# Changing a nanobody's interface with a bacterial DUF4258 protein

The target was a bacterial DUF4258 domain-containing protein, and the sequence used may represent just one domain of it. Its binding site spanned helices, strands and loops, mixing charged side chains with aromatic ones.

Target sequence: MNFIISAHAMQRSTERGIPREMIEEILSNPDKIIDDESGEDGQKVYQSLFTFSNEKTYLVQVFVNVSSEPLVVKTTYRTSKLNKYYES

Starting nanobody: QWQLVESGGGLVQAGGSLRLSCTASGFTVEDYDVGWYRQTAGNEREWVAFIMDGGDTNYADSVKGRFTISRDNAKNTVYLQMNSLKPEDTAVYYCATEYIGAGGSREYWGQGTPVTVSS

A model of the two together, with the target as the first chain:
Amino acid sequence: MNFIISAHAMQRSTERGIPREMIEEILSNPDKIIDDESGEDGQKVYQSLFTFSNEKTYLVQVFVNVSSEPLVVKTTYRTSKLNKYYES
Amino acid sequence: QWQLVESGGGLVQAGGSLRLSCTASGFTVEDYDVGWYRQTAGNEREWVAFIMDGGDTNYADSVKGRFTISRDNAKNTVYLQMNSLKPEDTAVYYCATEYIGAGGSREYWGQGTPVTVSS
Repeated sequence: MNFIISAHAMQRSTERGIPREMIEEILSNPDKIIDDESGEDGQKVYQSLFTFSNEKTYLVQVFVNVSSEPLVVKTTYRTSKLNKYYES
Repeated sequence: QWQLVESGGGLVQAGGSLRLSCTASGFTVEDYDVGWYRQTAGNEREWVAFIMDGGDTNYADSVKGRFTISRDNAKNTVYLQMNSLKPEDTAVYYCATEYIGAGGSREYWGQGTPVTVSS
């Protein structure tokens, strides 16, 4: 899978402690892919759960424009609010 | 309306300490990620510290070990404790949060609080 991580997404990933390798894993093996509610075609959210070094489980979300080649990672987000953003 | 208001900036000698406050209205700081950033004249804004909605923290290498970000949920306030200050820490300090919806994000910034560290 060919993708580009935007400068904005890299900065947000650094702030949230999301390494590039984790973004790559999510894009390759997401738990879920949902549509971005912006309504624009080609805007997707890749979602996966990860347990971090503090032994807590977080949802990591990768916001992707999939209508471009290579794919563009627009931003990332990490949250402990699984009920709000991730329903199983 | 979401608002963030910084306070606690001022003039301090090198080696000294300051505690900055970022008080939120319109949202609960516990529910969102909040960051501290700083900017000197003619330069881009630099990330300093981040506290996530789960309480995890992260720091820029330049401040690690000297600065501590914390949160008081009862006061809806995020703090930046700055110890062992250096002249290089002189900047206007901003707090910011990012609302993340399924349709993208929107950033909210405070007005900034100036910090001057003299030698």

All structures and changes in binding described here came from computation, not from measurement.

In the starting model, the nanobody's framework lay against target T14, E15 and R16. Among its binding loops, CDR1 reached target R16 and K81, CDR2 met the stretch from R78 to S80, and CDR3 touched R12, R16, E37, F63 and Y77. Each step mutated the running best, initially this starting design, and was compared with it.

## 1. F50T

The framework mutation F50T was predicted to improve binding. The phenylalanine had rested against target E15 and R16, whereas threonine only grazed E15. Lost contact does not itself explain a gain, but a bulky nonpolar ring may have suited these charged neighbours less well than a compact side chain. F50T was carried forward.

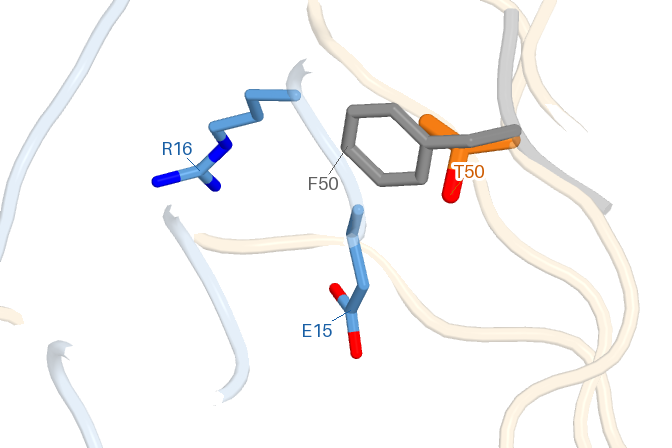
F50T is shown with the old side chain in gray, the new one in orange, and target E15 and R16 in blue. These views use one predicted model apiece and draw its polar contacts as dashes; the text counts only contacts that most of the models share.

## 2. G103Y

In CDR3, G103Y was predicted to leave binding about the same. Glycine had lightly touched target S38, and tyrosine found no lasting partner, so the added ring apparently had little to offer. The running best kept its glycine.

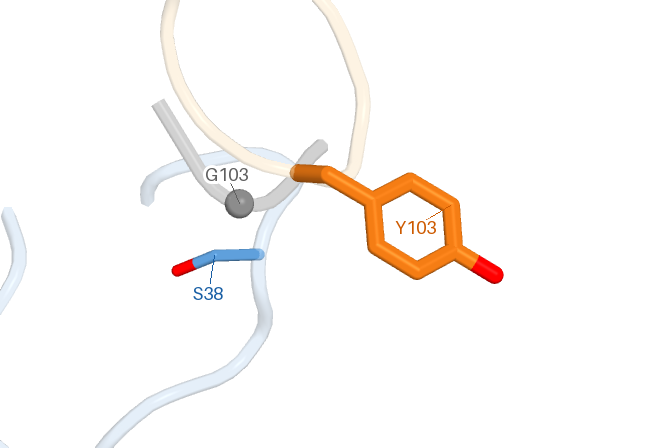
G103Y is shown beside target S38.

## 3. A102N

The calculation neither favored nor disfavored A102N, also in CDR3. Alanine had lain against target E37 and hydrogen-bonded to it through its own backbone. Asparagine made only glancing contact with target I34, D35 and E37, which suggests that the closer attachment was dispensable. The mutation was not kept.

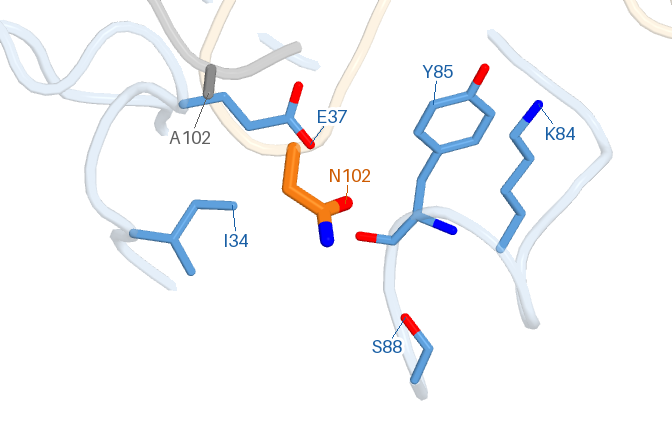
A102N is shown with the old binder laid onto the new pose, near target I34, E37, K84 and Y85.

## 4. G54W and E98D

Together, G54W in CDR2 and E98D in CDR3 were predicted to be advantageous. Glycine had scarcely reached target K56 and S80, but tryptophan spread across Y58, R78, T79 and S80. At binder position 98, the shorter aspartate kept the salt bridges to target R12 and R16 while giving up a hydrogen bond to H8.

Elsewhere, binder Y37 gained a hydrogen bond to target R12, and binder D53 settled against target K81. Binder D31 and M52 lost their packing against target K81 and R16, respectively, and binder D56 lost its salt bridge to target R78. The broad indole surface was a plausible source of the gain, although this step alone could not divide the credit. Both mutations entered the running best.

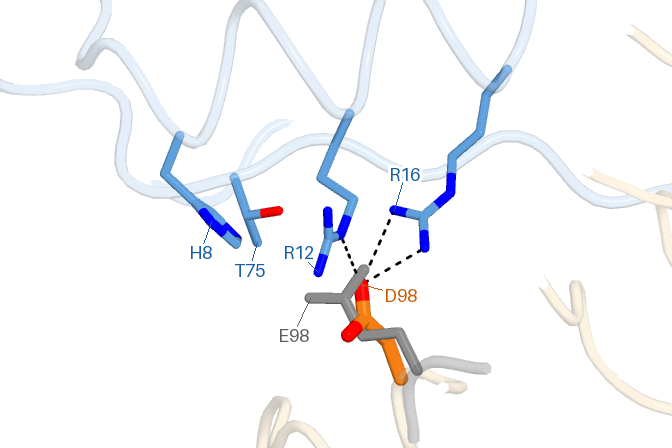
E98D is shown with target H8, R12, R16 and T75.

## 5. D53T

D53T, in CDR2, was predicted to impair binding severely. Aspartate had hydrogen-bonded to target T79 and S80, including the S80 backbone, and fitted against T79 and K81. Threonine merely brushed target Y77 and S80, and binder W54 lost its contact with target T79. A hydroxyl probably could not replace a carboxylate that accepted hydrogen bonds near a positively charged lysine. D53 stayed.

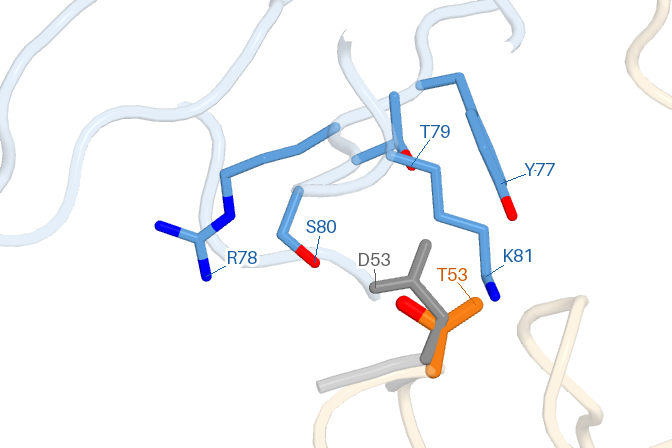
D53T is shown against the target stretch from Y77 to K81.

## 6. D53S and S105V

Pairing D53S in CDR2 with S105V in CDR3 was strongly disfavored by the calculation. Serine at position 53 lost the aspartate's hydrogen bonds and kept only a faint contact with target K81, while binder W54 came away from target S80. Valine nestled against target H8 and T75, where the old serine had skimmed S38 and T75. Given step 5, losing D53 was the likelier cause, though the effect of valine was not isolated. Neither mutation was retained.

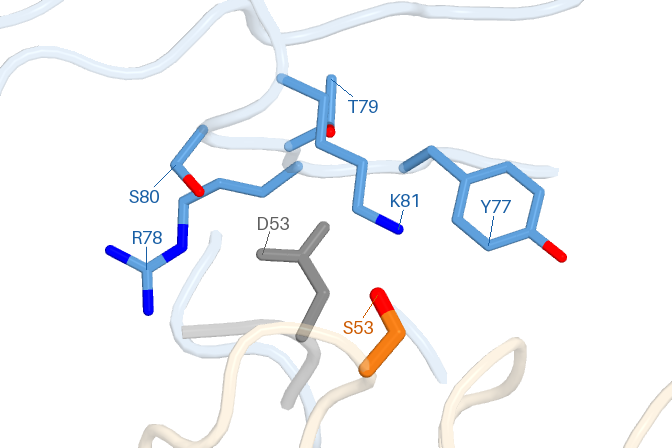
D53S is shown with target Y77, R78, T79, S80 and K81.

## 7. N58R

The CDR2 mutation N58R was predicted to be tolerated, with no clear gain. Like asparagine, arginine hydrogen-bonded to the backbone of target T14 and E15, and its longer chain also lay along R16 and G17. Binder M52 regained contact with target R16, and binder W54 formed a hydrogen bond to target Y58. These additions did not translate into a better prediction, so the running best was unchanged.

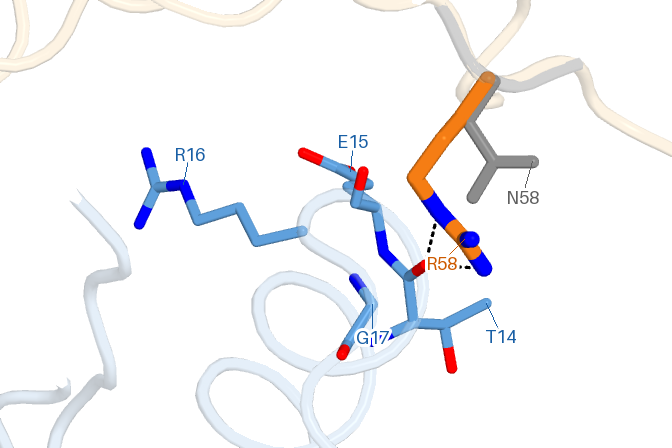
N58R is shown alongside target T14, E15, R16 and G17.

## 8. W54G

Restoring the original CDR2 glycine with W54G was predicted to impair binding. The packing across target Y58, R78, T79 and S80 gave way to slight contact with K56 and S80, and binder D53 lost a hydrogen bond to target S80. Binder D56 recovered its links to target Y58 and R78, as did binder M52 with target R16, but these did not compensate. Because D98 remained in place, this reversal isolated a predicted benefit of the tryptophan, which was kept.

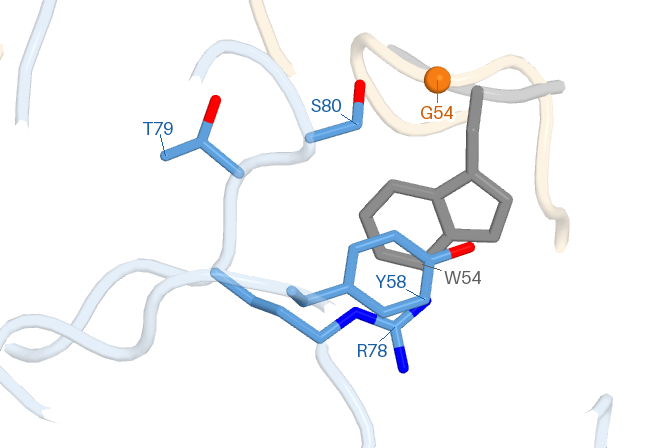
W54G is shown with target Y58, R78, T79 and S80.

## 9. G101F

Predicted binding changed little with G101F in CDR3. A marginal contact with target Y85 was exchanged for an equally marginal one with F63. Although aromatic partners were nearby, the new ring did not settle firmly against them, and the mutation was left behind.

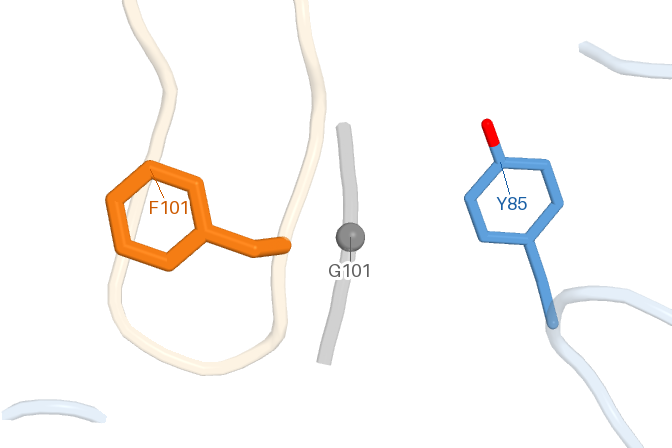
G101F is shown near target Y85.

## 10. T50E

At framework position 50, T50E was predicted to be highly damaging. Threonine had sat at the edge of target E15, while the glutamate variant could not be placed reliably on the target, leaving its contacts unknown. Repulsion between the acidic side chains, or the return of a longer residue, may have been responsible. The running best retained T50.

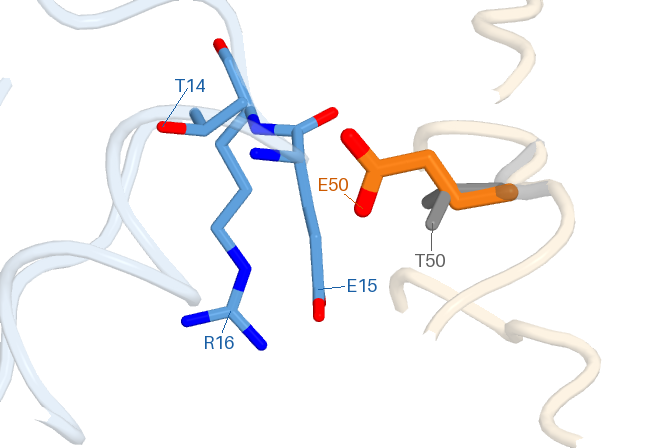
The T50E variant is laid onto the earlier design's pose, beside target T14, E15 and R16.

## 11. G104N and E107Y

The CDR3 mutations G104N and E107Y were jointly predicted to impair binding greatly. Glycine's backbone hydrogen bond to target D36 disappeared, and asparagine only skirted D36, E37, S38 and F63. Glutamate had made a hydrogen bond to target H8 and a salt bridge to R12. Tyrosine lay against R12 and hydrogen-bonded to it, but offered no opposite charge. Binder Y37 also lost its packing against target E15.

Either the missing charge or the loss of glycine's backbone freedom could have mattered. Both mutations were discarded.

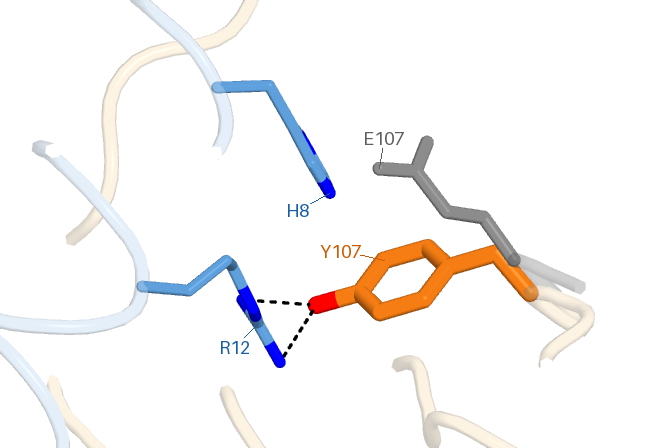
E107Y is shown with target H8 and R12.

## 12. D31P

The calculation strongly disfavored D31P in CDR1. In this model, aspartate made only light contact with target Y77, K81 and K84. Proline still brushed Y77 and K81, and binder E30 gained a salt bridge to target K81, so the contacts did not explain such a large penalty. Proline restricts the backbone and removes its amide hydrogen, which may have disturbed the loop. D31 was retained.

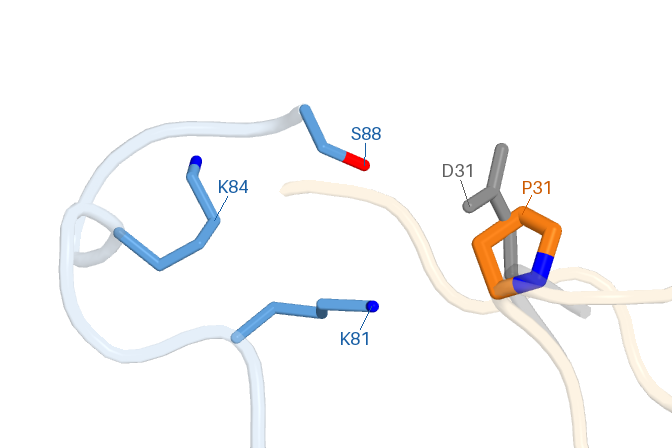
D31P is shown near target K81, K84 and S88.

## 13. D33A

D33A, also in CDR1, was favored by the calculation. It removed a salt bridge to target R16, leaving alanine in slight contact with R16 and Y77. Meanwhile, binder M52 gained packing against target R16 and R78, and binder W54 gained a hydrogen bond to target Y58, although binder N58 lost its bond to the backbone of target T14.

Binder D98 already paired with target R16, so another carboxylate there may not have repaid the cost of shedding its water. The smaller alanine may also have let CDR2 fit more closely. D33A joined the running best.

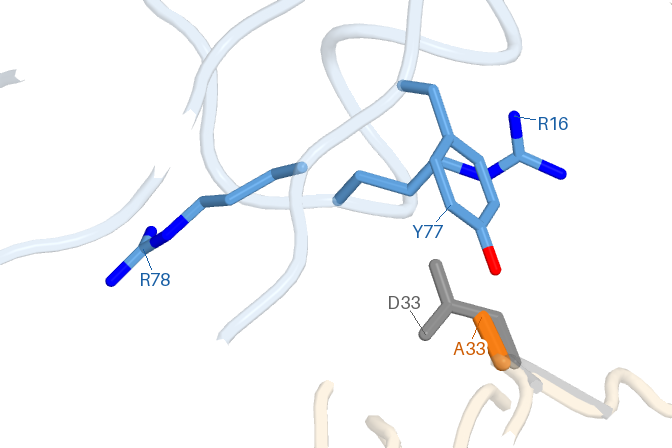
D33A is shown with target R16, Y77 and R78.

## 14. T50N

The framework mutation T50N was predicted to be very damaging. Asparagine formed a hydrogen bond to the backbone of target E15, which threonine had hardly touched, but binder N58 lost its own bond to that backbone. The salt bridge from binder D31 to target K81 and the packing of binder M52 against target R78 also vanished. The new bond may have come at the expense of the surrounding fit, and T50 stayed.

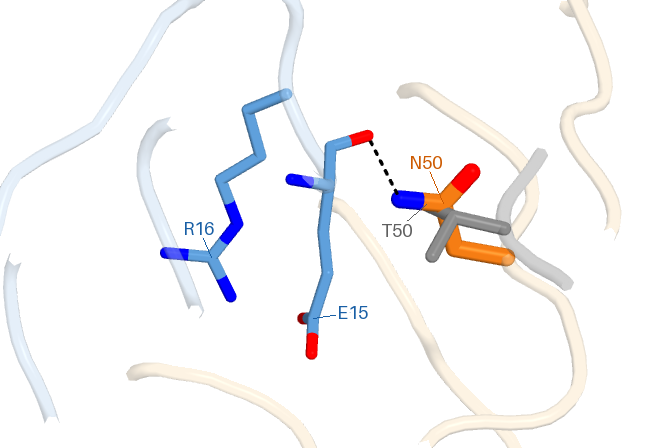
T50N is shown beside target E15 and R16.

## 15. D53S

On its own, the CDR2 mutation D53S was predicted to impair binding sharply. Aspartate had engaged target T79, S80 and K81, whereas the serine variant yielded no trustworthy bound arrangement. Together with steps 5 and 6, this suggested that a small hydroxyl side chain could not do the carboxylate's job. The running best was unchanged.

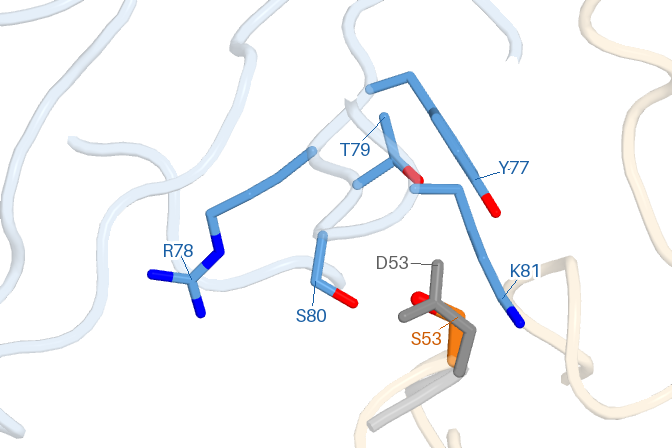
D53S is shown alongside target residues Y77 through K81.

## 16. M52E

M52E in CDR2 was heavily disfavored by the calculation. Methionine had lain against target R16 and R78. Glutamate only grazed these and E15, forming no salt bridge, and binder A102 lost its backbone hydrogen bond to target E37. Arginine offers a hydrocarbon stem as well as a charge, and a flexible nonpolar partner seemingly suited this spot better, especially with acidic target E15 nearby. M52 was kept.

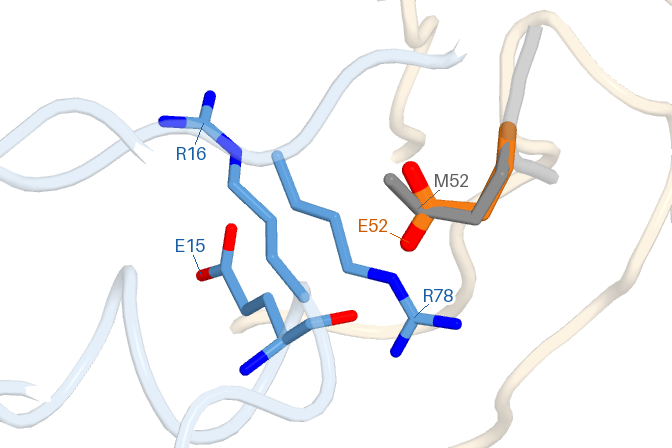
M52E is shown with target E15, R16 and R78.

## 17. Y32W

In CDR1, Y32W was predicted to be tolerated without improving binding. Tyrosine's hydrogen bond to target K84 gave way to loose contact with Y77 and K84. Binder M52 and I100 lost packing against target R78 and Y85, respectively, and binder A102 lost its bond to target E37. The contacts did not reveal why these losses cost so little. The running best kept Y32.

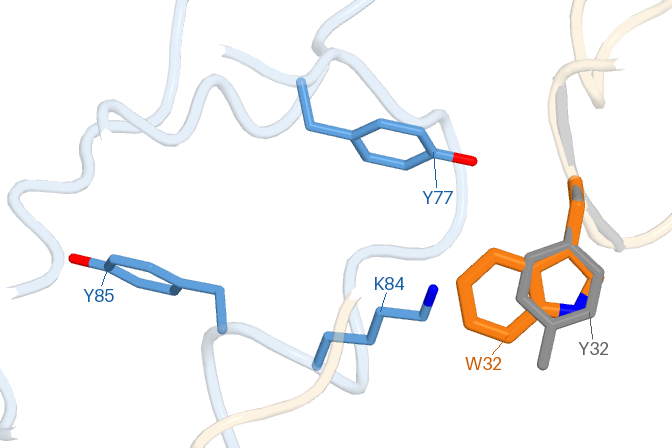
Y32W is shown near target Y77, K84 and Y85.

## 18. W54Y and G103T

Combining W54Y in CDR2 with G103T in CDR3 was predicted to be severely damaging. Tyrosine covered the same target residues as tryptophan but hydrogen-bonded to R78 instead of Y58, and binder D53 lost a hydrogen bond to target S80. Threonine leaned on target E40, whereas glycine had just reached E37 and S38. The disturbance around binder D53 offered one explanation, but a contribution from G103T could not be excluded. Neither mutation was carried forward.

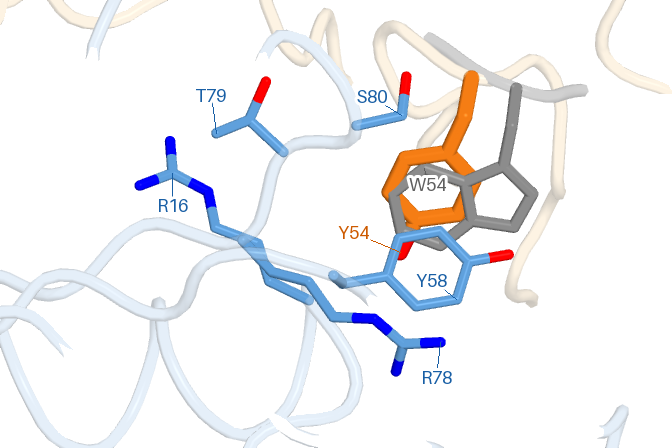
W54Y is shown with target R16, Y58, R78, T79 and S80.

## 19. W54M

A large loss of binding was predicted for W54M in CDR2. Methionine rested against target K56, Y58 and S80, but lacked tryptophan's packing against R78 and T79 and its hydrogen bond to Y58. Binder D31 replaced binder D53 against target K81, and binder D56 regained its salt bridge to target R78. A flexible chain apparently could not substitute for the broad, rigid indole, so W54 remained.

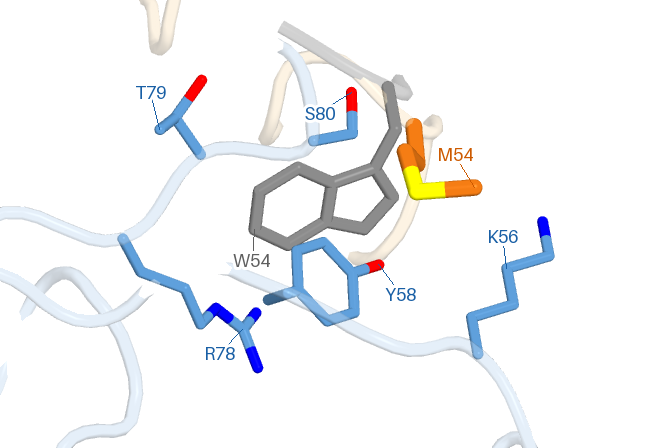
W54M is shown with target K56, Y58, R78, T79 and S80.

## The final design and what this target wants

The overall best design carried F50T, G54W, E98D and D33A. It was predicted to bind far better than the starting nanobody, and its interface was modelled with confidence.

Final nanobody: QWQLVESGGGLVQAGGSLRLSCTASGFTVEDYAVGWYRQTAGNEREWVATIMDWGDTNYADSVKGRFTISRDNAKNTVYLQMNSLKPEDTAVYYCATDYIGAGGSREYWGQGTPVTVSS

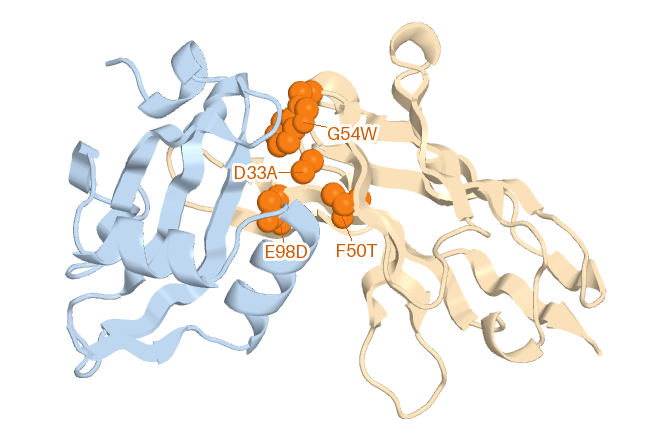
The whole final complex is shown with the target in pale blue, the binder in pale orange, and the side chains that differ from the start as orange spheres.

The predictions favor a binder anchored through CDR2. There they prefer methionine at position 52 against target R16 and R78, aspartate at 53 to hydrogen-bond with target T79 and S80, and tryptophan at 54 to cover target Y58 and R78 through S80.

Around this core, the favored model pairs binder D31, D98 and E107 with target K81, R16 and R12, respectively. Nonpolar binder I100 meets target F63, Y77 and Y85, while binder Y37, W47 and N58 hold target E15. The individual value of these supporting contacts is less certain. Near target E15 and R16, the calculations prefer compact, uncharged side chains at binder positions 33 and 50, namely alanine and threonine.

The predictions argue against glutamate at binder position 50 or 52 despite the nearby arginines, and against asparagine at 50, serine or threonine at 53, glycine or methionine at 54, and proline at 31. They also disfavor G104N with E107Y, and W54Y with G103T, while larger side chains tried singly at 32, 58 and 101 to 103 offer no clear gain. Overall, they favor preserving the fit of CDR2 over adding bulk or charge wherever a partner appears to be within reach.